Tuning a minibinder against an ABM domain protein

The target is an ABM domain-containing protein from the Parcubacteria group, and the sequence used here may be just one domain of it.

Target sequence: MIHKLAQFTVREGKLDSAESAIRAFVSAVKASEPDTVIYAAFKKPDGYSFVHIMSFRDEEAERRHRLSEHAKLFTSALYPLCVEPPSFVDLALIGSNTDSIV

The starting binder, a 92-residue miniprotein: GEQEDLKDLTEEEAKALMKFAKKIIEEAPDSEEEEAKKAKKKLLKLLEEAKNEKEYEKALNWFLWYRNRVLGDKEASQDKFIKEFRKKIKNQ

Predicted starting complex, target first:
């Protein structure tokens, strides 16, 4: 199982566009990616910074997510709205109260 | 599927891709926007110094963002850029 964290900050005046793009993307992941076990999008208290938590069943699931047409559309819509490109960090699972991501 | 993926490149290919990206940025028209000037400096440093898979991924991510946000390439993607790079190599 592969776990990732994405973080980004949206430019002033671009929140509505960014949140619309995020909602559309999460919908597409839910509809099209049965092997993406978790995709959860969060907004931080500052109202402009975002955290996405992702868990993929394996490397092939992560590759399918990253190379999908809906991911290309999301990158195209989101990136110009960000103060810099989103950052990505690989996470190692230490523990979980659910078996779905183990 | 003919999707290009940075993770499929050898170390030698990844280094060559960084140099190809750096040349594109160096030859691109300069922006008068201060944010874009700072981003260009950061991007060139990332492209110059990248030496492992994680650093190649970060540098490529910054390059695609810069191409989209600053240079106006709304369809910039990893796949299209790696294909562009492979065509360049074949024509040498």
């Amino acid at each position: 199982m592969i776990h990732k964290l994405a973080q980004f900050t949206v430019r002033e005046g671009k929140l509505d566009s960014a949140e619309s793009a995020i909602r559309a993307f999460v919908s597409a992941v839910k509809a099209s990616e049965p092997d993406t076990v978790i995709y959860a999008a969060f907004k931080k208290p500052d109202g402009y910074s975002f955290v996405h938590i992702m868990s993929f069943r394996d490397e092939e699931a992560e590759r399918r997510h990253r190379l999908s047409e809906h991911a290309k559309l999301f990158t195209s819509a989101l990136y110009p709205l960000c103060v810099e490109p989103p950052s990505f960090v690989d996470l190692a699972l230490i523990g979980s109260n659910t078996d779905s991501i183990v | 599927g003919e999707q290009e993926d940075l993770k499929d490149l050898t170390e030698e290919e990844a280094k060559a891709l960084m140099k190809f990206a750096k040349k594109i940025i160096e030859e691109a028209p300069d922006s008068e926007e201060e944010e874009a000037k700072k981003a260009k400096k950061k991007l060139l440093k990332l492209l110059e110094e990248a030496k492992n898979e994680k650093e190649y991924e970060k540098a490529l991510n910054w390059f695609l963002w810069y191409r989209n946000r600053v240079l106006g390439d709304k369809e910039a993607s990893q796949d299209k850029f790696i294909k562009e790079f492979r065509k360049k190599i074949k024509n040498q």

The site runs from a charged helical stretch of the target, around Arg63 and Arg66, past Tyr79 and Pro80 to a loop carrying Glu84 and Pro85. The binder meets the charged stretch with its N-terminal loop and the rest mainly with its third helix. All structures and binding effects described here are computer predictions, not laboratory measurements. Each design is compared with the parent sequence, meaning the best one found up to that point.

The first substitution is Q3E. In the binder's N-terminal loop, Gln3 rests against the target's Leu67 and hydrogen bonds to its Lys72. The prediction is essentially no effect on binding, so the parent stays. Glu3 keeps the Leu67 contact and forms a salt bridge with Lys72, but it also sits near the target's Glu69, and the attraction and repulsion may cancel.

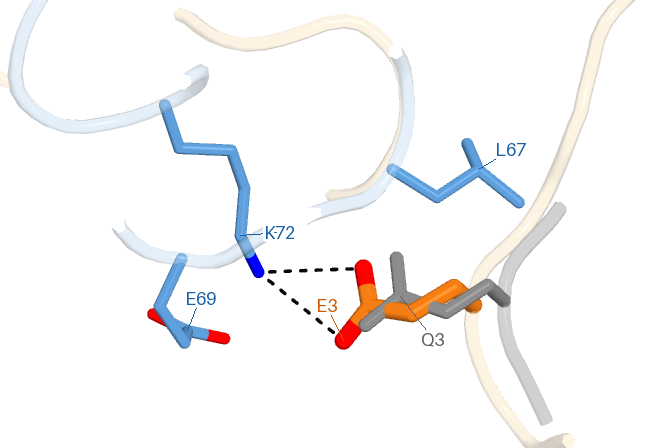
Q3E beside target Leu67, Glu69 and Lys72, with the old side chain in gray, the new one in orange and target residues in blue. Here and below, any dashes link polar atoms that lie close in one sampled model; a bond that most other predictions lack is treated as absent in the text.

R69F changes the third helix, where Arg69 lies against the target's Pro80, close to the like charge of its Arg11. This is expected to lower affinity sharply. Phe69 still touches Pro80, and the binder's Glu35 gains a salt bridge with Arg11, so the contacts do not explain the loss.

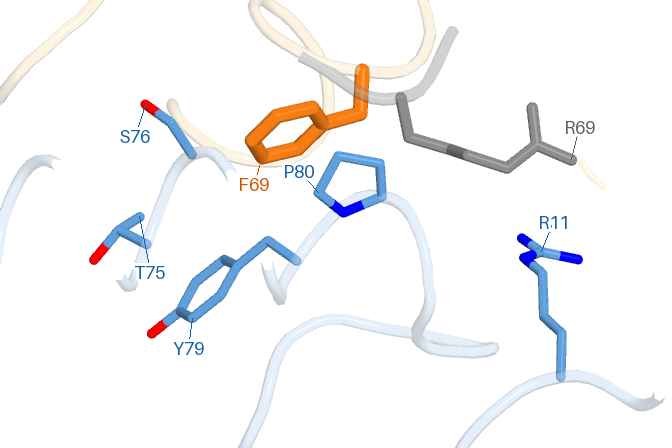
R69F with target Arg11, Tyr79 and Pro80.

W62F shrinks a tryptophan on the same helix that covers the target's Glu84 and Pro85. It is likely detrimental to binding. Phe62 touches only Pro85, and the binder's Lys74 loses its backbone hydrogen bond to target Ser76. Binder Lys42 gains a salt bridge with Glu84, apparently too little to replace the larger ring.

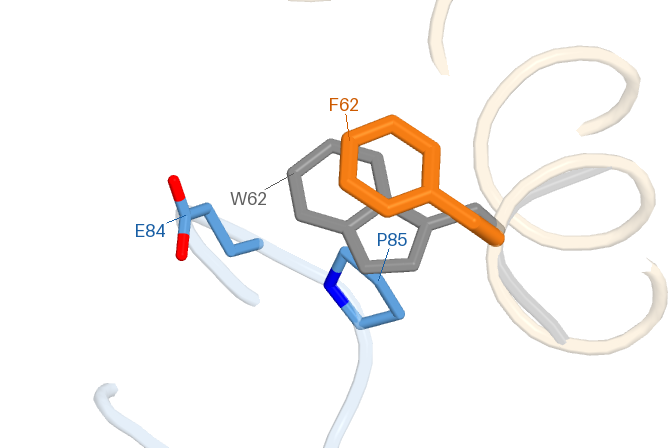
W62F with target Glu84 and Pro85.

Next is N61F+R69Q. The binder's Asn61 lies against target Tyr79 and hydrogen bonds to it and to the Pro86 backbone, while Arg69 touches Pro80. Make these substitutions and predicted binding goes down steeply. No reliable bound structure emerges. Phenylalanine cannot make asparagine's side-chain hydrogen bonds, but Arg69 is gone too, so either change could be responsible.

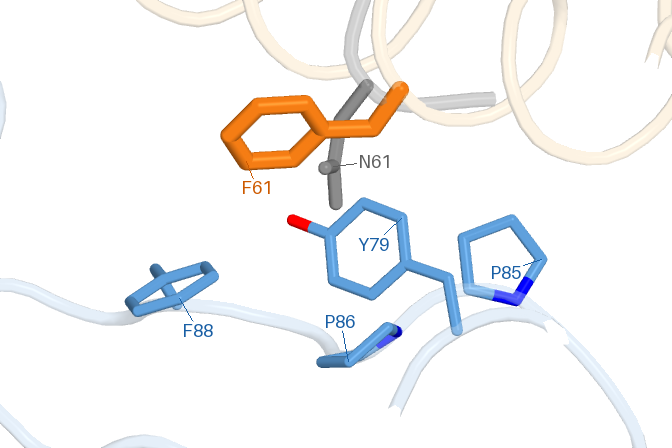
N61F with target Tyr79, Pro85, Pro86 and Phe88.

W65K+N68Y alters the middle of the third helix. Trp65 lies across the target's Tyr79, Glu84 and Pro85 and hydrogen bonds to the Tyr79 backbone, and Asn68 touches Pro80. The computed effect is strongly unfavorable, and the binder cannot be placed with confidence. A flexible, charged lysine is plausibly a poor substitute for a broad ring, though the tyrosine may contribute.

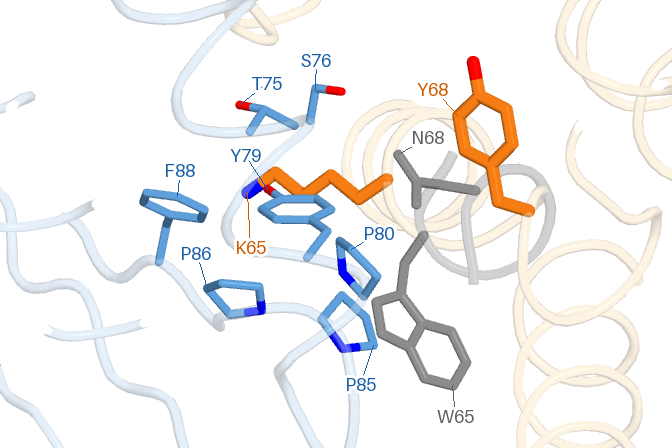
W65K+N68Y laid onto the parent's pose, with target Thr75, Ser76, Tyr79, Pro80 and Pro85.

W65M+Q78Y replaces the same tryptophan along with Gln78, a fourth-helix residue that only grazes the target's Arg66. The pair is expected to lower affinity greatly, and the binding arrangement is again uncertain. Methionine is hydrophobic but lacks tryptophan's flat face and ring NH. That makes position 65 the likelier cause, although neither substitution is tested alone.

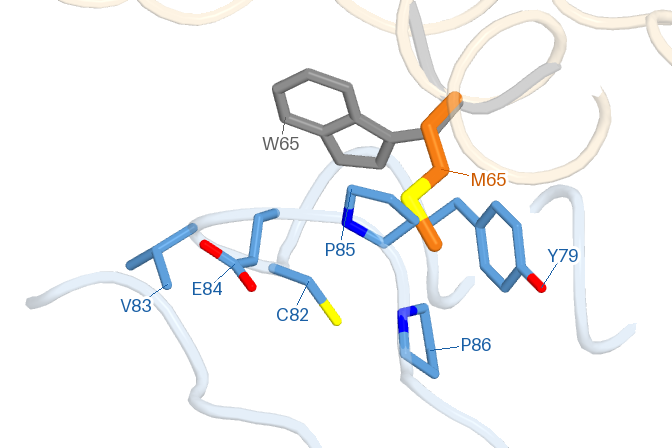
W65M laid onto the parent's pose, with target Tyr79, Val83, Glu84 and Pro85.

W62Y returns to the tryptophan over the target's Glu84 and Pro85. Relative to the parent sequence, it is predicted to weaken binding. Like phenylalanine, tyrosine keeps Pro85 and loses the packing on Glu84, which pairs with binder Lys42. A hydroxyl does not seem to make up for the smaller ring.

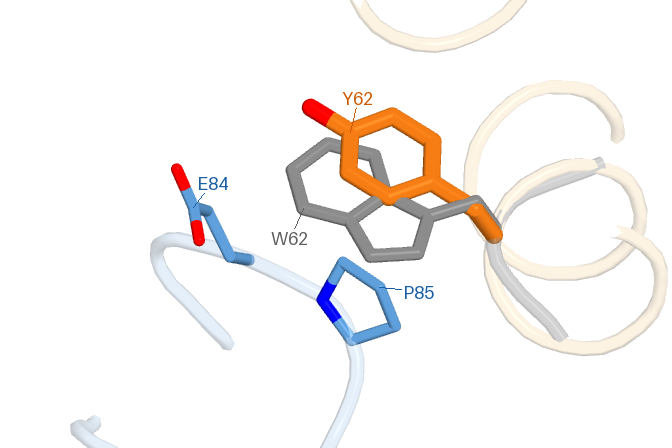
W62Y with target Glu84 and Pro85.

W62R puts a positive charge in place of that ring, next to the target's acidic Glu84. With this substitution, modelled binding goes down. Arg62 touches Pro85 and forms a salt bridge with Glu84, as does binder Lys42. Taken with the aromatic replacements, this suggests that broad coverage of the loop matters more than matching its charge.

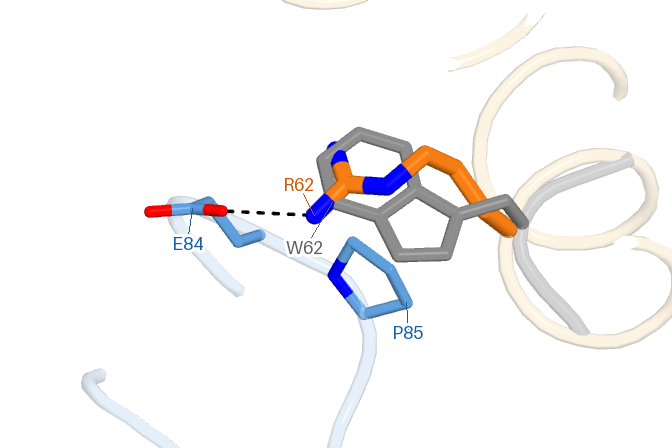
W62R with target Glu84 and Pro85.

K74P falls in the loop after the binder's third helix, where the Lys74 backbone hydrogen bonds to target Ser76. The prediction is favorable, and this design becomes the parent sequence. Pro74 makes the same backbone bond, so its contacts offer no explanation. Proline restricts backbone motion and may hold the loop in a suitable shape.

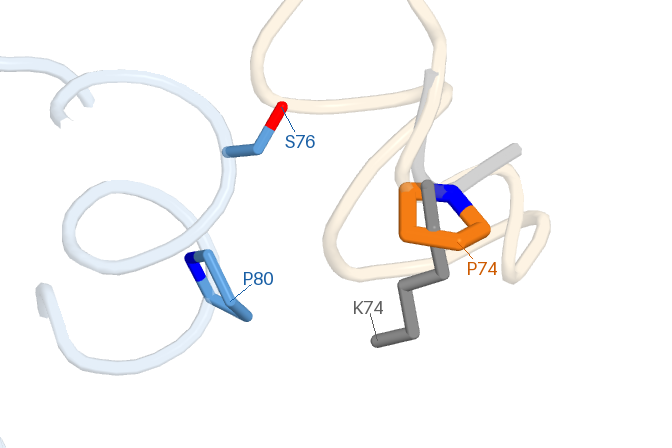
K74P with target Ser76 and Pro80.

D5S changes the N-terminal loop, where Asp5 forms salt bridges with the target's Arg63 and Arg66 and rests against Arg63 and Leu67. It is expected to lower affinity by a wide margin. Ser5 keeps Leu67 and hydrogen bonds to Arg66, but loses Arg63 and the salt bridges. The neighboring arginines probably need a negative partner here.

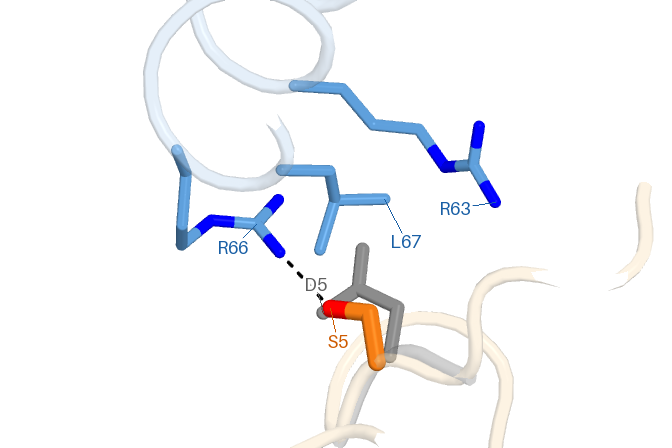
D5S with target Arg63, Arg66 and Leu67.

Q3E is now tried on the parent that carries Pro74. Here Gln3 hydrogen bonds to the target's Glu69, Lys72 and Leu67 backbone. The substitution is likely neutral for binding and is not kept. Glu3 rests on Leu67 and pairs with Lys72 while sitting near the like-charged Glu69, apparently an even trade.

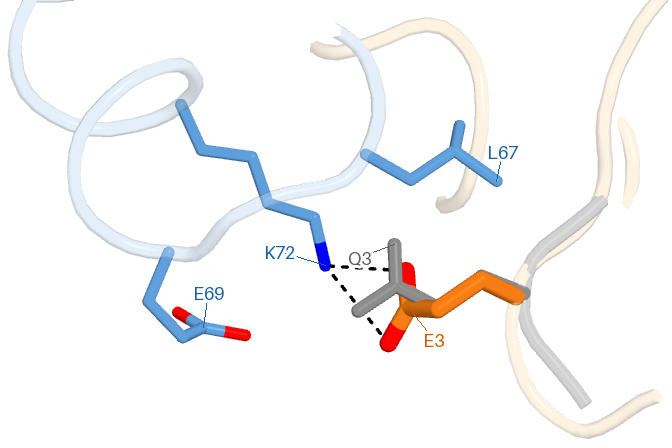
Q3E with target Leu67, Glu69 and Lys72.

P29E replaces a binder loop proline that has no lasting contact with the target. Predicted binding stays put, and so does the parent. Glu29 makes no stable contact either, which fits a position away from the interface.

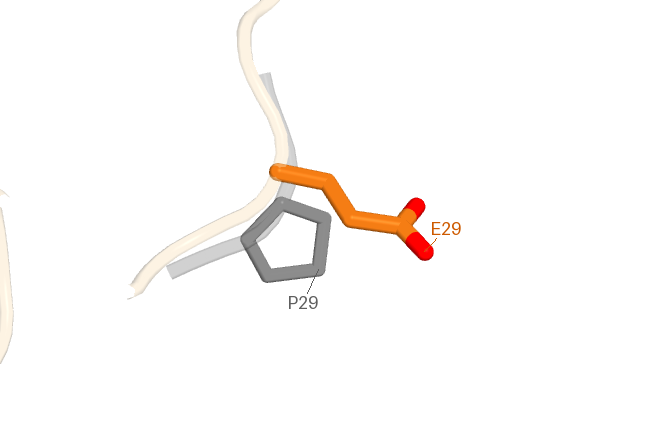
P29E, with no target residue close enough to be drawn.

W65I+R69E changes the third helix. In this parent, Trp65 lies against the target's Tyr79 and Val83 through Pro85 and hydrogen bonds to the backbones of Tyr79 and Cys82, while Arg69 touches Arg11 and Pro80. The modelled result is strongly unfavorable, with no dependable bound structure. Glutamate could in principle attract Arg11, but isoleucine cannot reproduce tryptophan's reach or hydrogen bonding. Their separate effects are unknown.

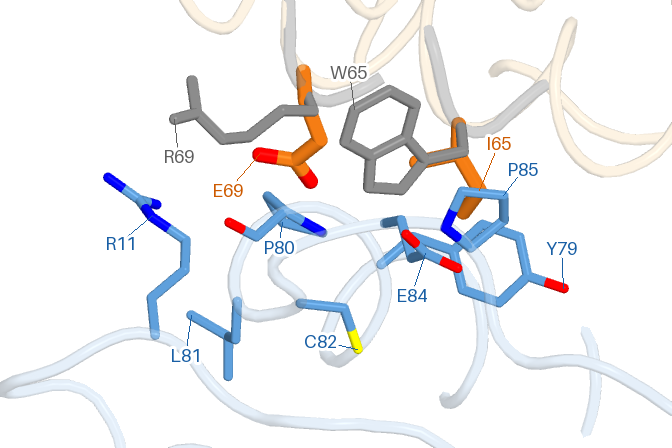
W65I+R69E laid onto the parent's pose, with target Arg11, Tyr79, Pro80, Cys82 and Pro85.

In K7R+K54A, the binder's Lys7 starts out against target Arg66 and near the similarly positive Lys4, while its third-helix Lys54 only brushes target Asp90. The pair is expected to leave affinity intact and is not carried forward. Arg7 adds a salt bridge with the target's Glu62 but keeps the same positive neighbors, and Ala54 makes no lasting contact. Both positions look peripheral.

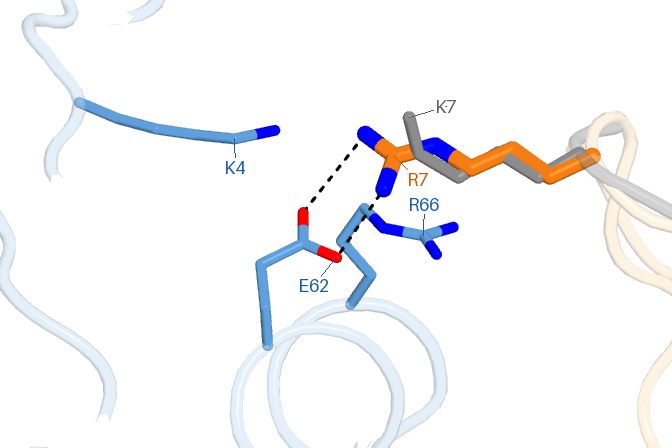
K7R with target Lys4, Glu62 and Arg66.

D5P replaces the aspartate that pairs with the target's Arg63 and Arg66 and touches Leu67. It is likely very detrimental to binding, and no trustworthy placement is found. As with serine, the lost charge is a plausible cause, and proline may also distort the loop.

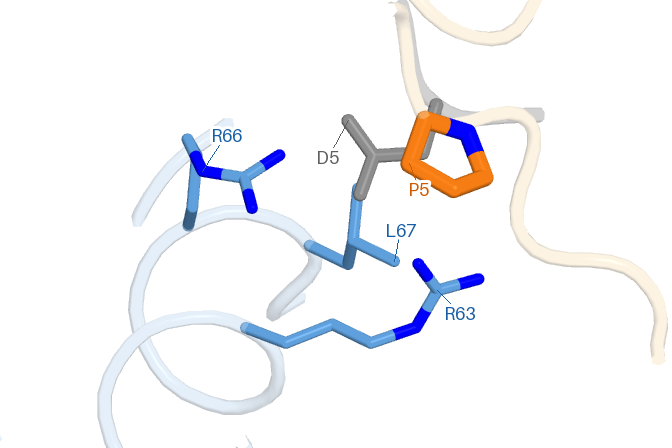
D5P laid onto the parent's pose, with target Arg63, Arg66 and Leu67.

Q3E+N68L replaces Gln3, with its hydrogen bonds to the target's Leu67, Glu69 and Lys72, and Asn68, which touches only Pro80. Make both substitutions and predicted binding goes up substantially, so this becomes the parent sequence. Glu3 pairs with Lys72, while Leu68 fits against the target's Thr75, Ser76, Tyr79 and Pro80. The binder's Leu64 now reaches Thr75 and Tyr79 too, although Pro74 loses its bond to Ser76. Since Q3E alone was neutral on the same parent, the leucine probably supplies the gain by covering an uncharged patch that asparagine left largely unused.

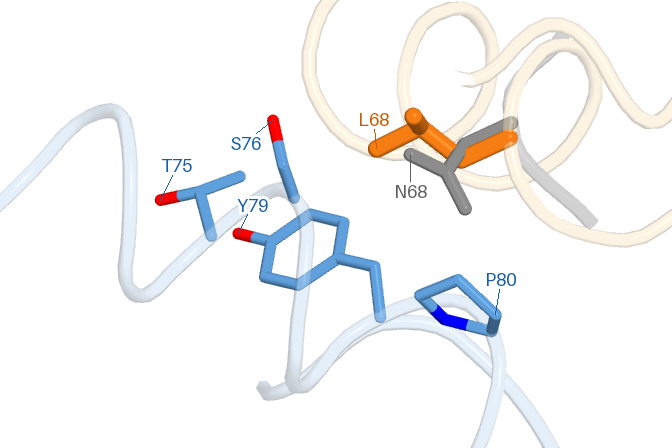
N68L with target Thr75, Ser76, Tyr79 and Pro80.

E3D+K7E alters the N-terminal loop, where Glu3 touches the target's Leu67 and pairs with Lys72, and Lys7 sits near the target's Lys4 and Arg66. The computed result is little or no effect, so the parent stays. The shorter Asp3 loses contact, while Glu7 forms a salt bridge with Arg66 but lies near the negative Glu62. Binder Lys54 pairs with target Asp90, and binder Asp79 touches Lys72. Gains and losses may balance.

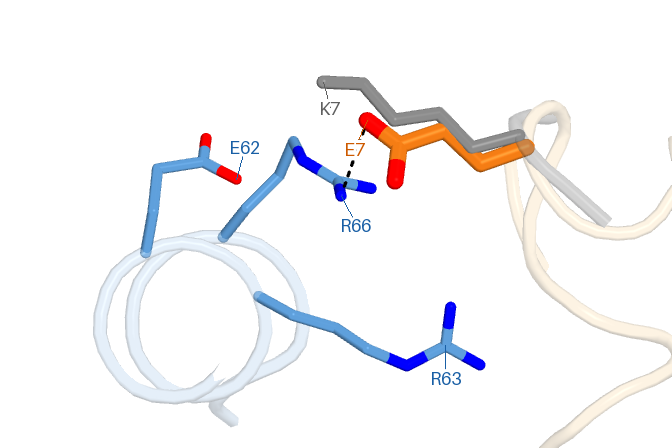
K7E with target Glu62, Arg63 and Arg66.

D5Y+R69N removes both the aspartate paired with target Arg63 and Arg66 and the arginine lying against target Arg11 and Pro80. This is expected to lower affinity severely, and the complex cannot be modelled with confidence. Other substitutions at each position were very costly alone, so either or both could be responsible.

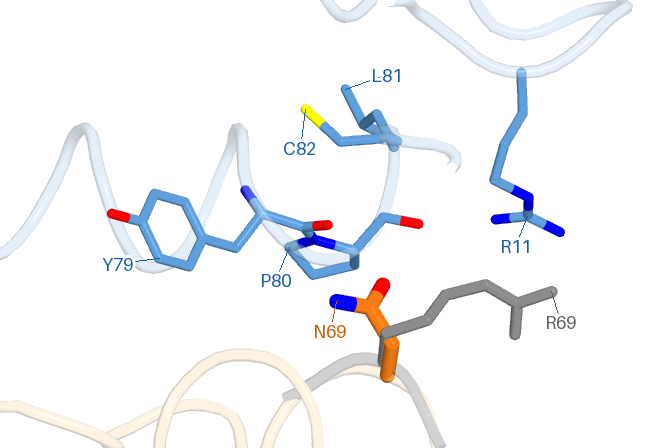
R69N laid onto the parent's pose, with target Arg11, Tyr79 and Pro80.

E3V swaps the glutamate touching the target's Leu67 and Lys72 for a small hydrophobic residue. It is likely neutral relative to the parent sequence and is not adopted. Val3 keeps Leu67 and gives up the salt bridge, while binder Ser77 comes against Lys72 and binder Lys7 is no longer near target Lys4. The salt bridge at position 3 appears dispensable.

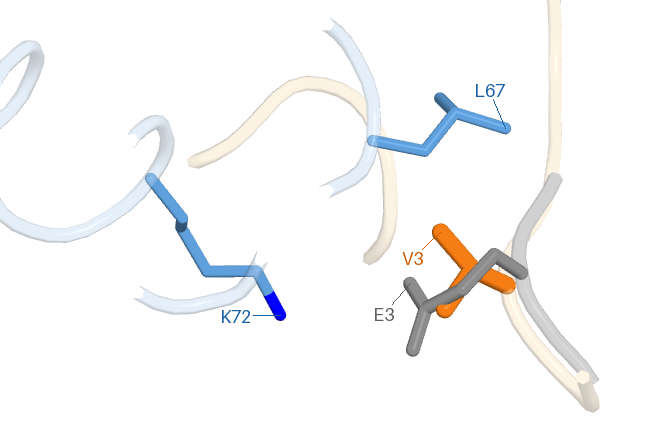
E3V with target Leu67 and Lys72.

The best design overall carries Q3E+N68L+K74P. It is predicted to bind far better than the starting binder, and its interface is modelled with confidence.

Final sequence: GEEEDLKDLTEEEAKALMKFAKKIIEEAPDSEEEEAKKAKKKLLKLLEEAKNEKEYEKALNWFLWYRLRVLGDPEASQDKFIKEFRKKIKNQ

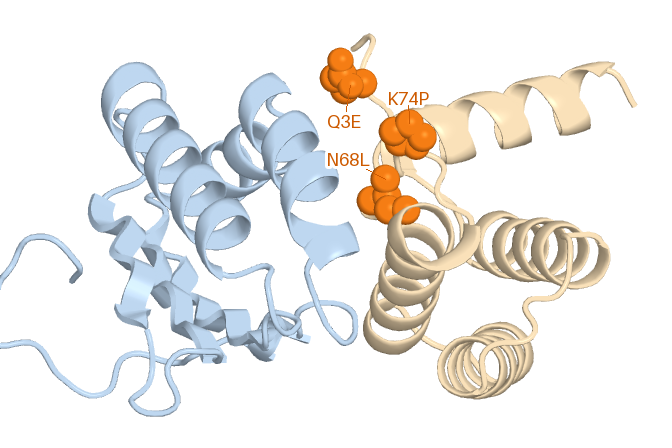
The final complex, with the target in pale blue, the binder in pale orange and side chains that differ from the start as orange spheres.

The predictions favor a binder that covers the target's surface from Thr75 to Pro85 with large or hydrophobic side chains. That means leucine at binder position 68, joined by Leu64, over the Thr75 and Tyr79 patch, and tryptophan at 62 over Glu84 and Pro85, where smaller rings and arginine all fall short. Trp65, with its packing and hydrogen bonds to the target's backbone, and Asn61, bonded to Tyr79 and Pro86, also look worth keeping, though they are only replaced alongside other substitutions. Proline is favored at 74, possibly for loop shape.

Among the binder's charges, the predictions favor Asp5 facing the target's Arg63 and Arg66, with Asp8 also paired to Arg63, and Arg69 against Pro80 despite the nearby target Arg11. Positions 3, 7, 29 and 54 tolerate the changes tried. The things to avoid are removing the charge at 5, replacing Arg69 or either interface tryptophan, and counting on an extra salt bridge to make up for lost packing.